# Tuning an antibody Fv against ribosomal protein uS8

The target is uS8 from Bradyrhizobium sp., a protein of the small ribosomal subunit. The site is mostly loops, with exposed hydrophobic side chains bordered by charged ones.

Target sequence: MSTHDPISDLITRIRNAQMRSKSKVTTPGSKMRASVLEVLKSEGYIRGYATLEHPSGRSEIEIELKYFDGEPVIREIERVSKPGRRVYTSVKNLPRVNNGLGISVLSTPKGIMADHSARDANVGGEVLFTVF

Starting Fv: VH: QVQLVQSGAEVKKPGSSVKVSCKASGYTIDYFSTSWVRQAPGQGLEYLGIIKPLFGTINYNEKFKGRVTITADKSTSTAYMELSSLRSEDTAVYYCARVNFLPRLNEYGYDVWGQGTMVTVSS VL: DVVMTQSPLSLPVTLGQPASISCRSSQSLLDSDGDTQLYWFQQRPGQSPRRLIYEVSNRASGVPDRFSGSGSGTDFTLKISRVEAEDVGVYYCMQALQKPHTFGQGTKLEIK

Folding the sequences together gives this model.
């Protein structure tokens, strides 16, 4: 897949898989995708992920999706910053998602992290997407 | 403070119906599920059903399906359980409980319970 | 329906001594995603149930650290390391793997 926005592709794959109640979904391997998925895992939105190295040398990430009482744990996942229109924020102006019941995922100088982690580290950055 | 406040005790005759309210304060019922559980005098806990407004789904315990109707009113932040065709064995305390599955809150399951509503069914 | 069986049903305990309550399910509570949907509640006399433990072993906020949960699959245990007078009440396990959600019969804890 030729992808100009790998993050949009990732969140679309997750959203579509959860709409079909799938336990797992795959995405092409990359450092950026793995960093985003680590935030989703640590924040409790996915069960986990693993990198699969194929004999061809092709790298994939298998994502284990999370459900509770038959409903997806990720209820909404939406792209914010896009290649055609980047969105940046300071710590001071970092909005809360659904009154703190969700998160924003940011790219910061200190790494990819959730909004509450960015506040603790006192860093701003590019707002990649929100999840609720 | 997060709490659930239920309507007052009711005395009903067999064959009638009862509607118990459960008002949520300190949170939005849209993002949480509300379960209904009853407890007959001296007995254990029994699940009646659950409403999940965010997903637009309702589940009823098959034992009570056809007699139990669970609804929620977003504008008043209130859930309701109606039990019809009452019998003496429906005498119980009826509880509502919030069910959390939001990752940011982390403590899953039945995390907030109402005070209970005694429903007595007698001739 | 998943049947939840508690033992003992009556548990007299001397103050300051440990207490242990067993809960067994008729099938594994481990879901396909690796989560185990087992919960513990306390109901003090005249009160509503209160969540103690979620997902087997996680203590809820505000629950004293003398309470702990353990187990896997079909066998689960609630332990109280040192029983206090305020621990009197009925303890229920519950599964939320499948609907209808089902509770154990309850274990009545009393002070000798």
């Amino acid at each position: 897949m030729s992808t100009h926005d790998p993050i949009s592709d990732l969140i679309t794959r997750i959203r579509n898989a959860q709409m079909r109640s799938k336990s797992k979904v795959t995405t092409p391997g990359s450092k950026m995708r793995a960093s985003v998925l680590e935030v989703l895992k640590s924040e409790g939105y996915i069960r986990g992920y693993a990198t699969l190295e194929h004999p061809s040398g092709r790298s994939e990430i298998e994502i284990e999706l999370k459900y509770f009482d038959g409903e997806p744990v990720i209820r909404e996942i939406e792209r914010v910053s896009k290649p055609g229109r980047r969105v940046y924020t300071s710590v001071k102006n970092l909005p809360r998602v659904n009154n703190g019941l969700g998160i924003s995922v940011l790219s910061t100088p200190k790494g990819i992290m959730a909004d509450h982690s960015a506040r603790d580290a006192n860093v701003g950055g590019e707002v990649l997407f929100t999840v609720f | 403070q997060v709490q659930l406040v239920q309507s007052g005790a009711e005395v009903k005759k067999p064959g009638s119906s009862v509607k118990v309210s459960c008002k949520a304060s300190g949170y939005t019922i849209d993002y949480f599920s509300t379960s209904w559980v009853r407890q007959a005098p001296g007995q254990g806990l029994e699940y009646l059903g659950i409403i999940k407004p965010l997903f637009g789904t309702i589940n009823y315990n098959e034992k009570f399906k056809g007699r139990v109707t669970i609804t929620a009113d977003k504008s008043t932040s209130t859930a309701y359980m109606e039990l019809s065709s009452l019998r003496s064995e429906d005498t119980a305390v009826y509880y509502c409980a919030r069910v959390n599955f939001l990752p940011r809150l982390n403590e899953y399951g039945y995390d907030v319970w109402g005070q209970g509503t005694m429903v007595t069914v007698s001739s | 329906d998943v049947v939840m069986t508690q033992s003992p049903l009556s548990l007299p305990v001397t103050l300051g001594q440990p207490a242990s309550i067993s809960c067994r399910s008729s099938q594994s509570l481990l879901d396909s995603d690796g989560d185990t949907q087992l919960y513990w509640f306390q109901q003090r006399p005249g009160q509503s149930p209160r969540r103690l433990i979620y997902e087997v072993s996680n203590r809820a906020s505000g629950v004293p650290d003398r309470f702990s949960g353990s187990g896997s699959g079909t066998d689960f245990t609630l332990k109280i390391s040192r029983v206090e007078a305020e621990d009197v009440g009925v303890y229920y396990c519950m599964q939320a793997l499948q609907k209808p959600h089902t509770f154990g019969q309850g274990t009545k804890l009393e002070i000798k």

All structures and outcomes here are computed rather than measured, so they may be mistaken. Numbering is sequential along each chain, not by an antibody scheme. Antibody residues carry VH or VL, and unprefixed residues belong to the target.

At the start, CDR-H3 reaches from F68 across G44, Y45 and V73 to the hydrophobic pair L101 and F132. CDR-H2 meets D69, E71 and R75, while VL contacts R47, F68 and D69. Each variant is made from the running best and compared with it.

## VL A96L

VL A96L ranks better than the start and becomes the running best. The CDR-L3 alanine only grazes D69, whereas leucine rests against F68. The longer side chain probably helps by covering more of that aromatic ring.

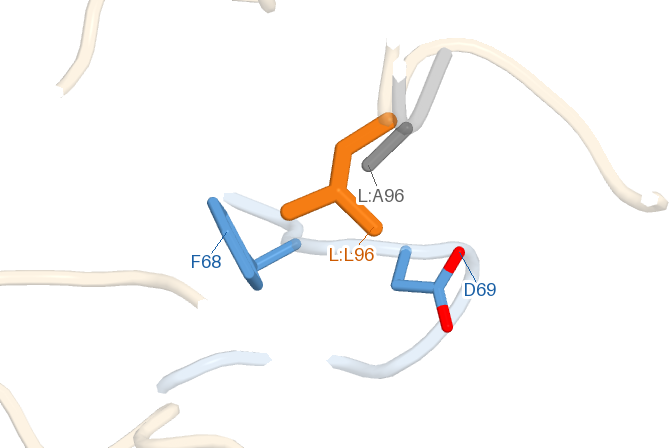
VL A96L beside target F68 and D69, with the old side chain gray, the new one orange and target residues blue. These views use one predicted model apiece and draw its polar contacts as dashes; the text follows the consensus of the predictions, so the two can differ.

## VH N100M + VL S32W

Together, VH N100M + VL S32W score below the running best and are dropped. VH position 100 hardly reaches F68 with either side chain. The tryptophan lies against S23 and R47, where serine just brushed R47. Elsewhere, VH Y31 trades L101 for R75 and E76, and VH K52 loses its salt bridge to E71. These shifts may outweigh the added surface, but neither substitution can be blamed alone.

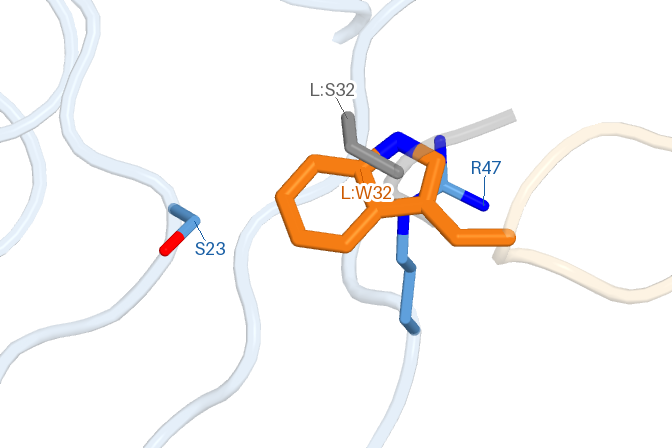
VL S32W with target S23 and R47.

## VH Y31K + VH N100L

VH Y31K + VH N100L is predicted to be neutral, so the running best stands. The lysine keeps tyrosine's contact with F132, gives up L101, and gains N98 and a salt bridge to E76. The leucine stays at the fringe of F68. VH F32 picks up L101 while VH K52 loses its E71 salt bridge, so gains and losses plausibly cancel.

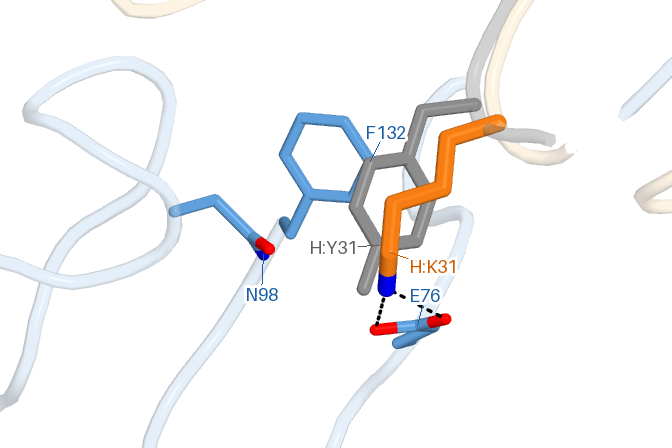
VH Y31K with target E76, N98 and F132, the old binder superimposed on the new pose.

## VH Y31F + VH L102V

The pair VH Y31F + VH L102V scores above the running best, and both are carried forward. Phenylalanine retains L101 and F132, adding contact with N98 and a backbone hydrogen bond to R75. Valine touches L101 and F132 as leucine did. Nearby, VH F32 reaches L101 and VH F101 reaches R75. Trimming these side chains may let the loops settle onto the hydrophobic patch, though their separate contributions are unknown.

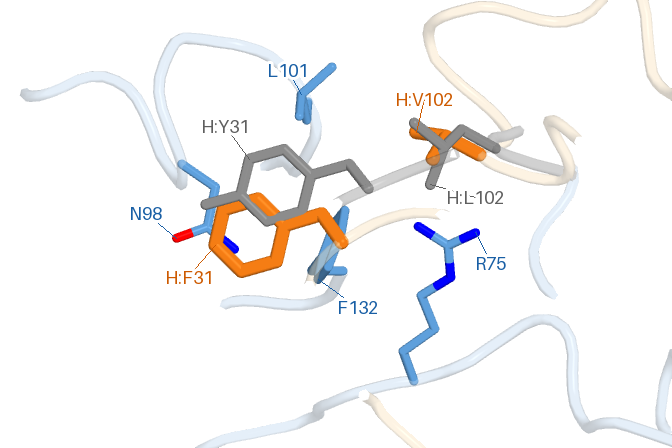
VH Y31F + VH L102V with target R75, N98, L101 and F132.

## VH V102Y

VH V102Y is expected to hurt, and valine stays. Tyrosine still contacts L101 and F132, but VH F31 loses N98 and F132, and VH F101 loses R75. The large ring seems to displace its neighbors.

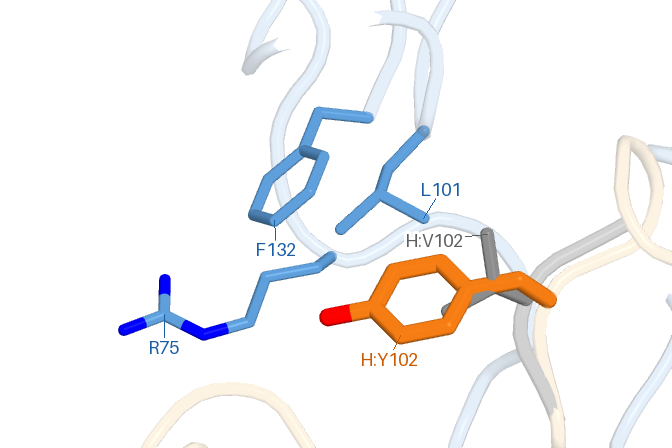
VH V102Y with target R75, L101 and F132.

## VH V102F

VH V102F ranks worse and is discarded. This ring also keeps L101 and F132, and again VH F101 comes away from R75. Since phenylalanine has no hydroxyl, bulk is the likelier problem with both aromatics.

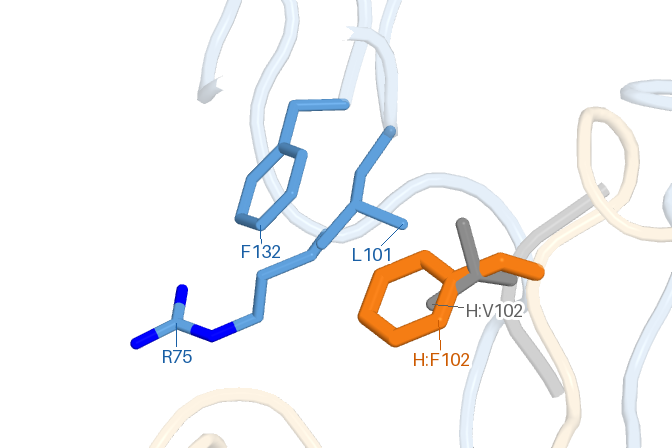
VH V102F with target R75, L101 and F132.

## VL Q37D

VL Q37D scores level with the running best and is not kept. Glutamine only skims F68 by this stage, and aspartate makes no lasting target contact. VH V102 loses F132, apparently at little cost. The position looks peripheral in this background.

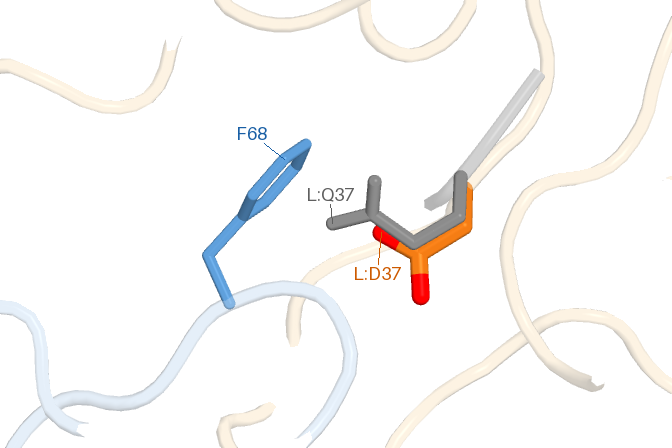
VL Q37D with target F68.

## VL H101K

With VL H101K the ranking is essentially unchanged, so histidine remains. Its hydrogen bond to D69 becomes a salt bridge, and VH Y108 gains a hydrogen bond to K66. However, VH F31 loses N98 and L101, and VH T57 loses its bond to E71. Exposed charge pairs compete with water, so any gain may be easily offset.

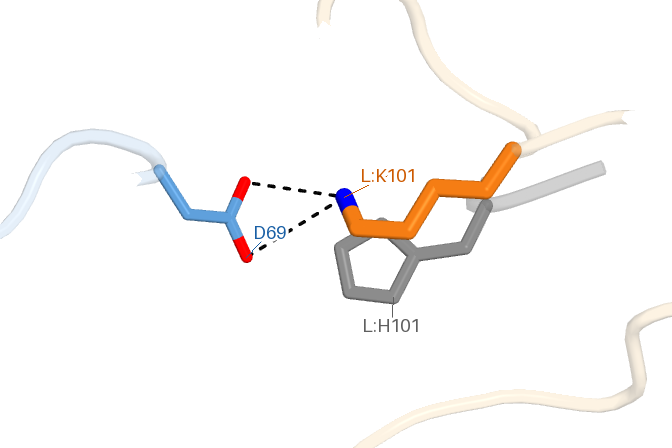
VL H101K with target D69.

## VL D35N + VL K99R

VL D35N + VL K99R is predicted to be deleterious, and neither is retained. Asparagine gives up aspartate's faint contact with K66. Arginine keeps lysine's bonds to D69 and adds a salt bridge to E71, while VH K52 loses its bonds to D69. The two cations may be competing for one acidic loop, although this variant cannot separate the substitutions.

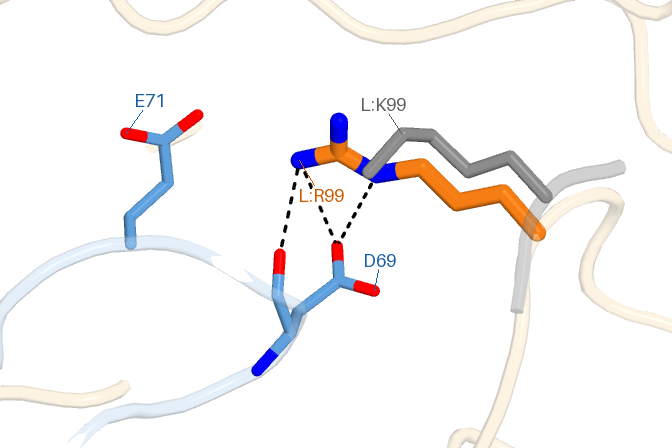
VL K99R, from the paired variant, with target D69 and E71.

## VH P103F

VH P103F scores far below the running best and is rejected. Proline nestles against G44, Y45 and V73. The phenylalanine variant cannot be placed reliably on the target, so its contacts are unknown. Proline probably both shapes CDR-H3 and fits a space too tight for a large ring.

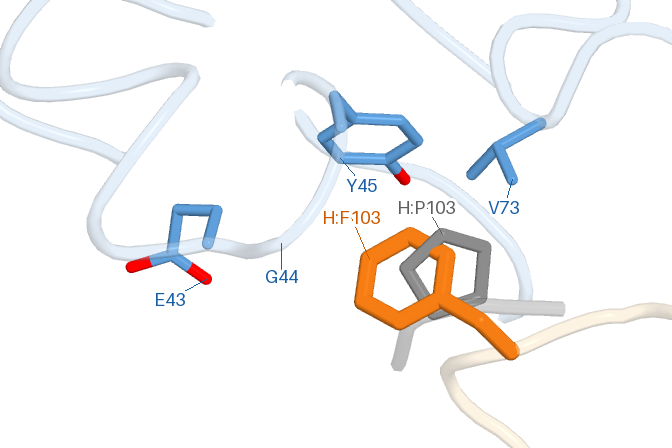
VH P103F with target E43, G44, Y45 and V73.

## VH Y108L

VH Y108L ranks far worse, so tyrosine stays. Both side chains contact F68, but with leucine, VH R104 loses its salt bridge to E43 and hydrogen bond to H116, and VH F101 loses R75. This suggests that tyrosine braces CDR-H3 as well as meeting the target's ring.

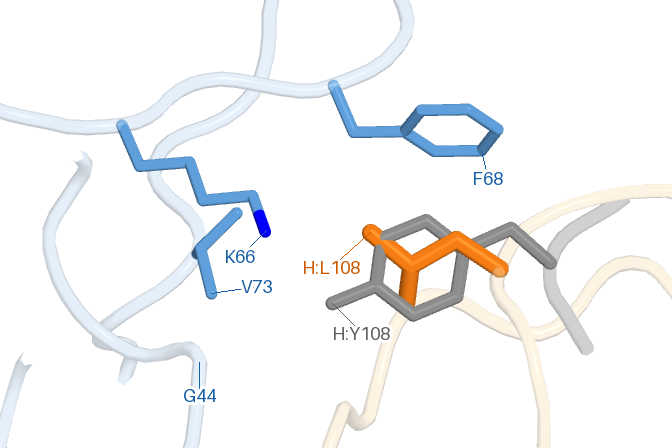
VH Y108L with target G44, K66, F68 and V73.

## VL K99R

On its own, VL K99R is expected to hurt, and lysine is kept. Arginine again preserves the D69 bonds and adds a salt bridge to E71, while VH V102 loses F132 and VL D33 no longer lies against R47. VH K52 keeps its bonds this time, so competition with it cannot explain both results. The contacts offer no clear cause.

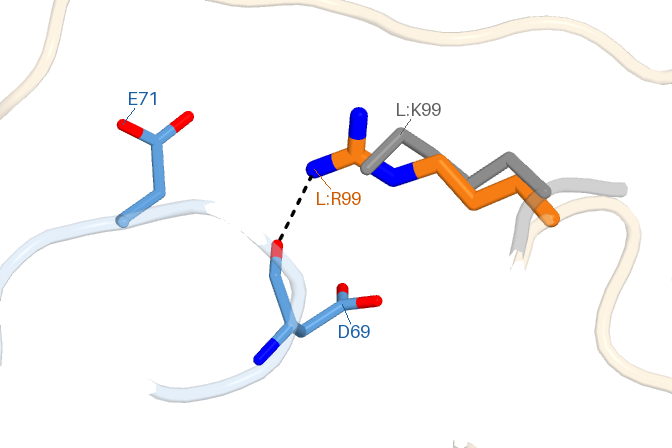
VL K99R alone with target D69 and E71.

## VL D33S + VL L96F

VL D33S + VL L96F ranks about the same and is not adopted. Serine preserves aspartate's backbone-mediated hydrogen bonds with R47 and Y67, and leans on K66 instead of R47. Phenylalanine covers F68 as leucine did and also touches D69. Conserving those roles may explain the tie, despite the lost bond between VH R104 and H116.

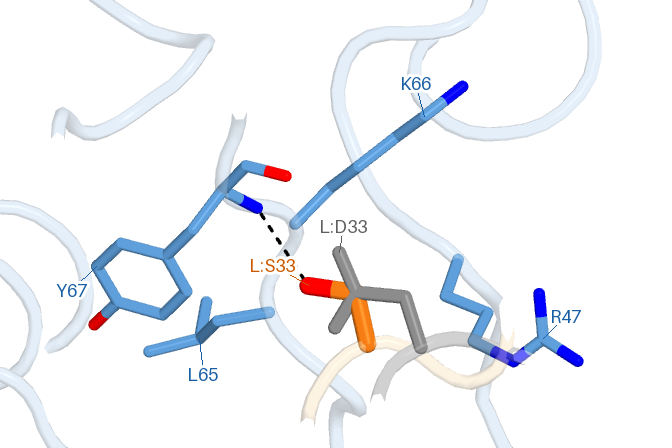
VL D33S with target R47, L65, K66 and Y67.

## VH F55W

VH F55W scores below the running best and is set aside. Tryptophan keeps E71 and P72 and adds a hydrogen bond to the P72 backbone. Meanwhile, VH F101 loses R75, VH V102 loses F132 and VH R104 loses its E43 salt bridge. The larger ring may gain its bond at CDR-H3's expense.

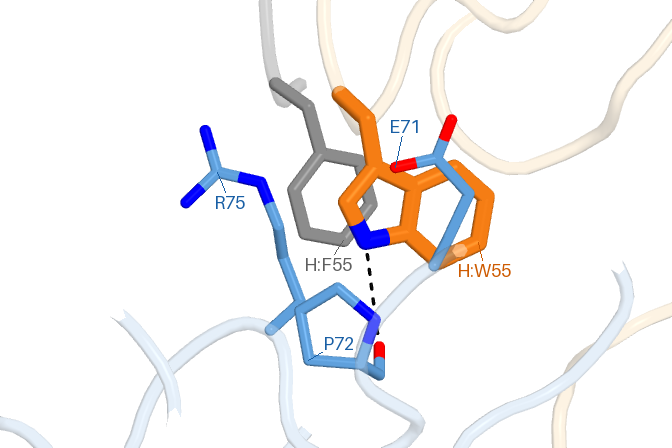
VH F55W with target E71, P72 and R75.

## VH F101Y

For VH F101Y the prediction is neutral, leaving the running best unchanged. Either ring contacts F68 and R75, and the variant adds a backbone hydrogen bond to R75. The shared ring probably does most of the work.

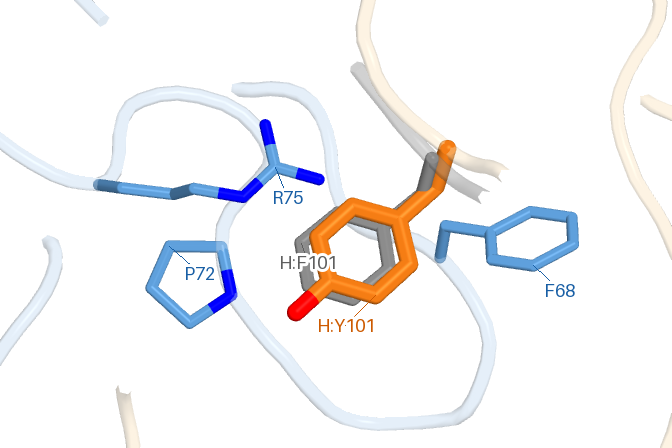
VH F101Y with target F68, P72 and R75.

## VH K52N

VH K52N ranks slightly better and becomes the running best. Lysine forms salt bridges with D69 and E71 and a hydrogen bond to the D69 backbone, whereas asparagine scarcely reaches E71. The contacts do not explain the gain. Possibly those bonds never quite repaid the cost of desolvating and immobilizing the lysine.

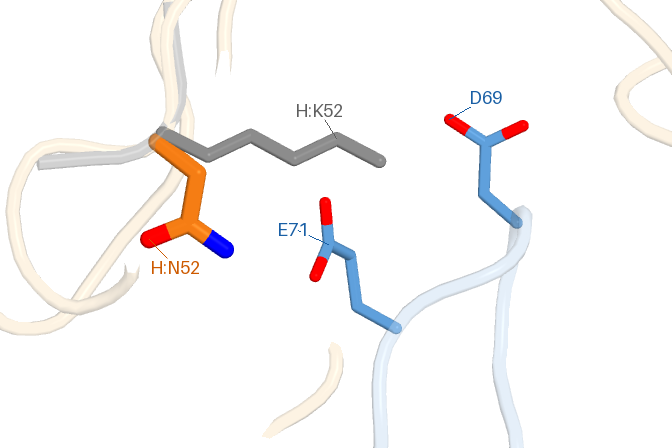
VH K52N with target D69 and E71.

## VH Y31F + VH K52N + VH L102V + VL A96L

The best design overall carries these four substitutions. It ranks far better than the start, and its interface is predicted with confidence.

Final Fv: VH: QVQLVQSGAEVKKPGSSVKVSCKASGYTIDFFSTSWVRQAPGQGLEYLGIINPLFGTINYNEKFKGRVTITADKSTSTAYMELSSLRSEDTAVYYCARVNFVPRLNEYGYDVWGQGTMVTVSS VL: DVVMTQSPLSLPVTLGQPASISCRSSQSLLDSDGDTQLYWFQQRPGQSPRRLIYEVSNRASGVPDRFSGSGSGTDFTLKISRVEAEDVGVYYCMQLLQKPHTFGQGTKLEIK

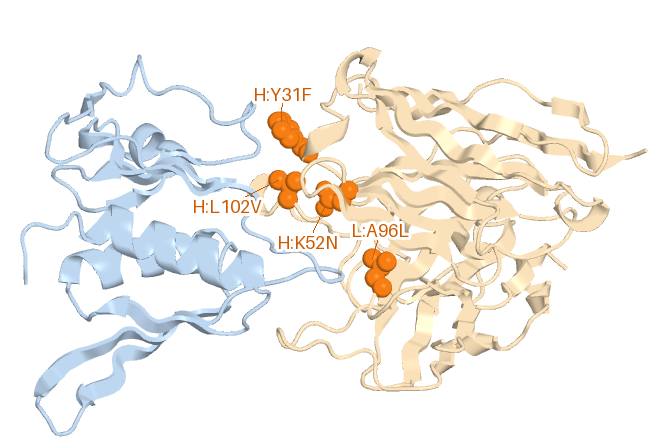
The final complex, target pale blue and antibody pale orange, with side chains that differ from the start as orange spheres.

## What this target wants from a binder

The predictions favor closely fitted hydrophobic cover over two patches. F68 is met by aromatics at VH 101 and VH 108 and by VL 96, where leucine outranks alanine. The L101 and F132 patch suits VH F31 together with a compact VH V102, supported by VH F32 and VH L105. Between the patches, VH P103 sits against G44, Y45 and V73. That proline and VH Y108 are the clearest residues to preserve, since the replacements tried bring the largest predicted losses.

At the polar rim, the favored design holds D69 with VL K99 and VL H101, E71 with VH T57, E43 and H116 with VH R104, and R47 and the Y67 backbone with VL D33. VH 52 needs no positive charge.

The predictions argue against aromatics at VH 102, tryptophan at VH 55 and arginine at VL 99. An extra salt bridge or hydrogen bond is a poor guide to predicted binding here, so check whether a substitution leaves the neighboring contacts, especially those of CDR-H3, in place.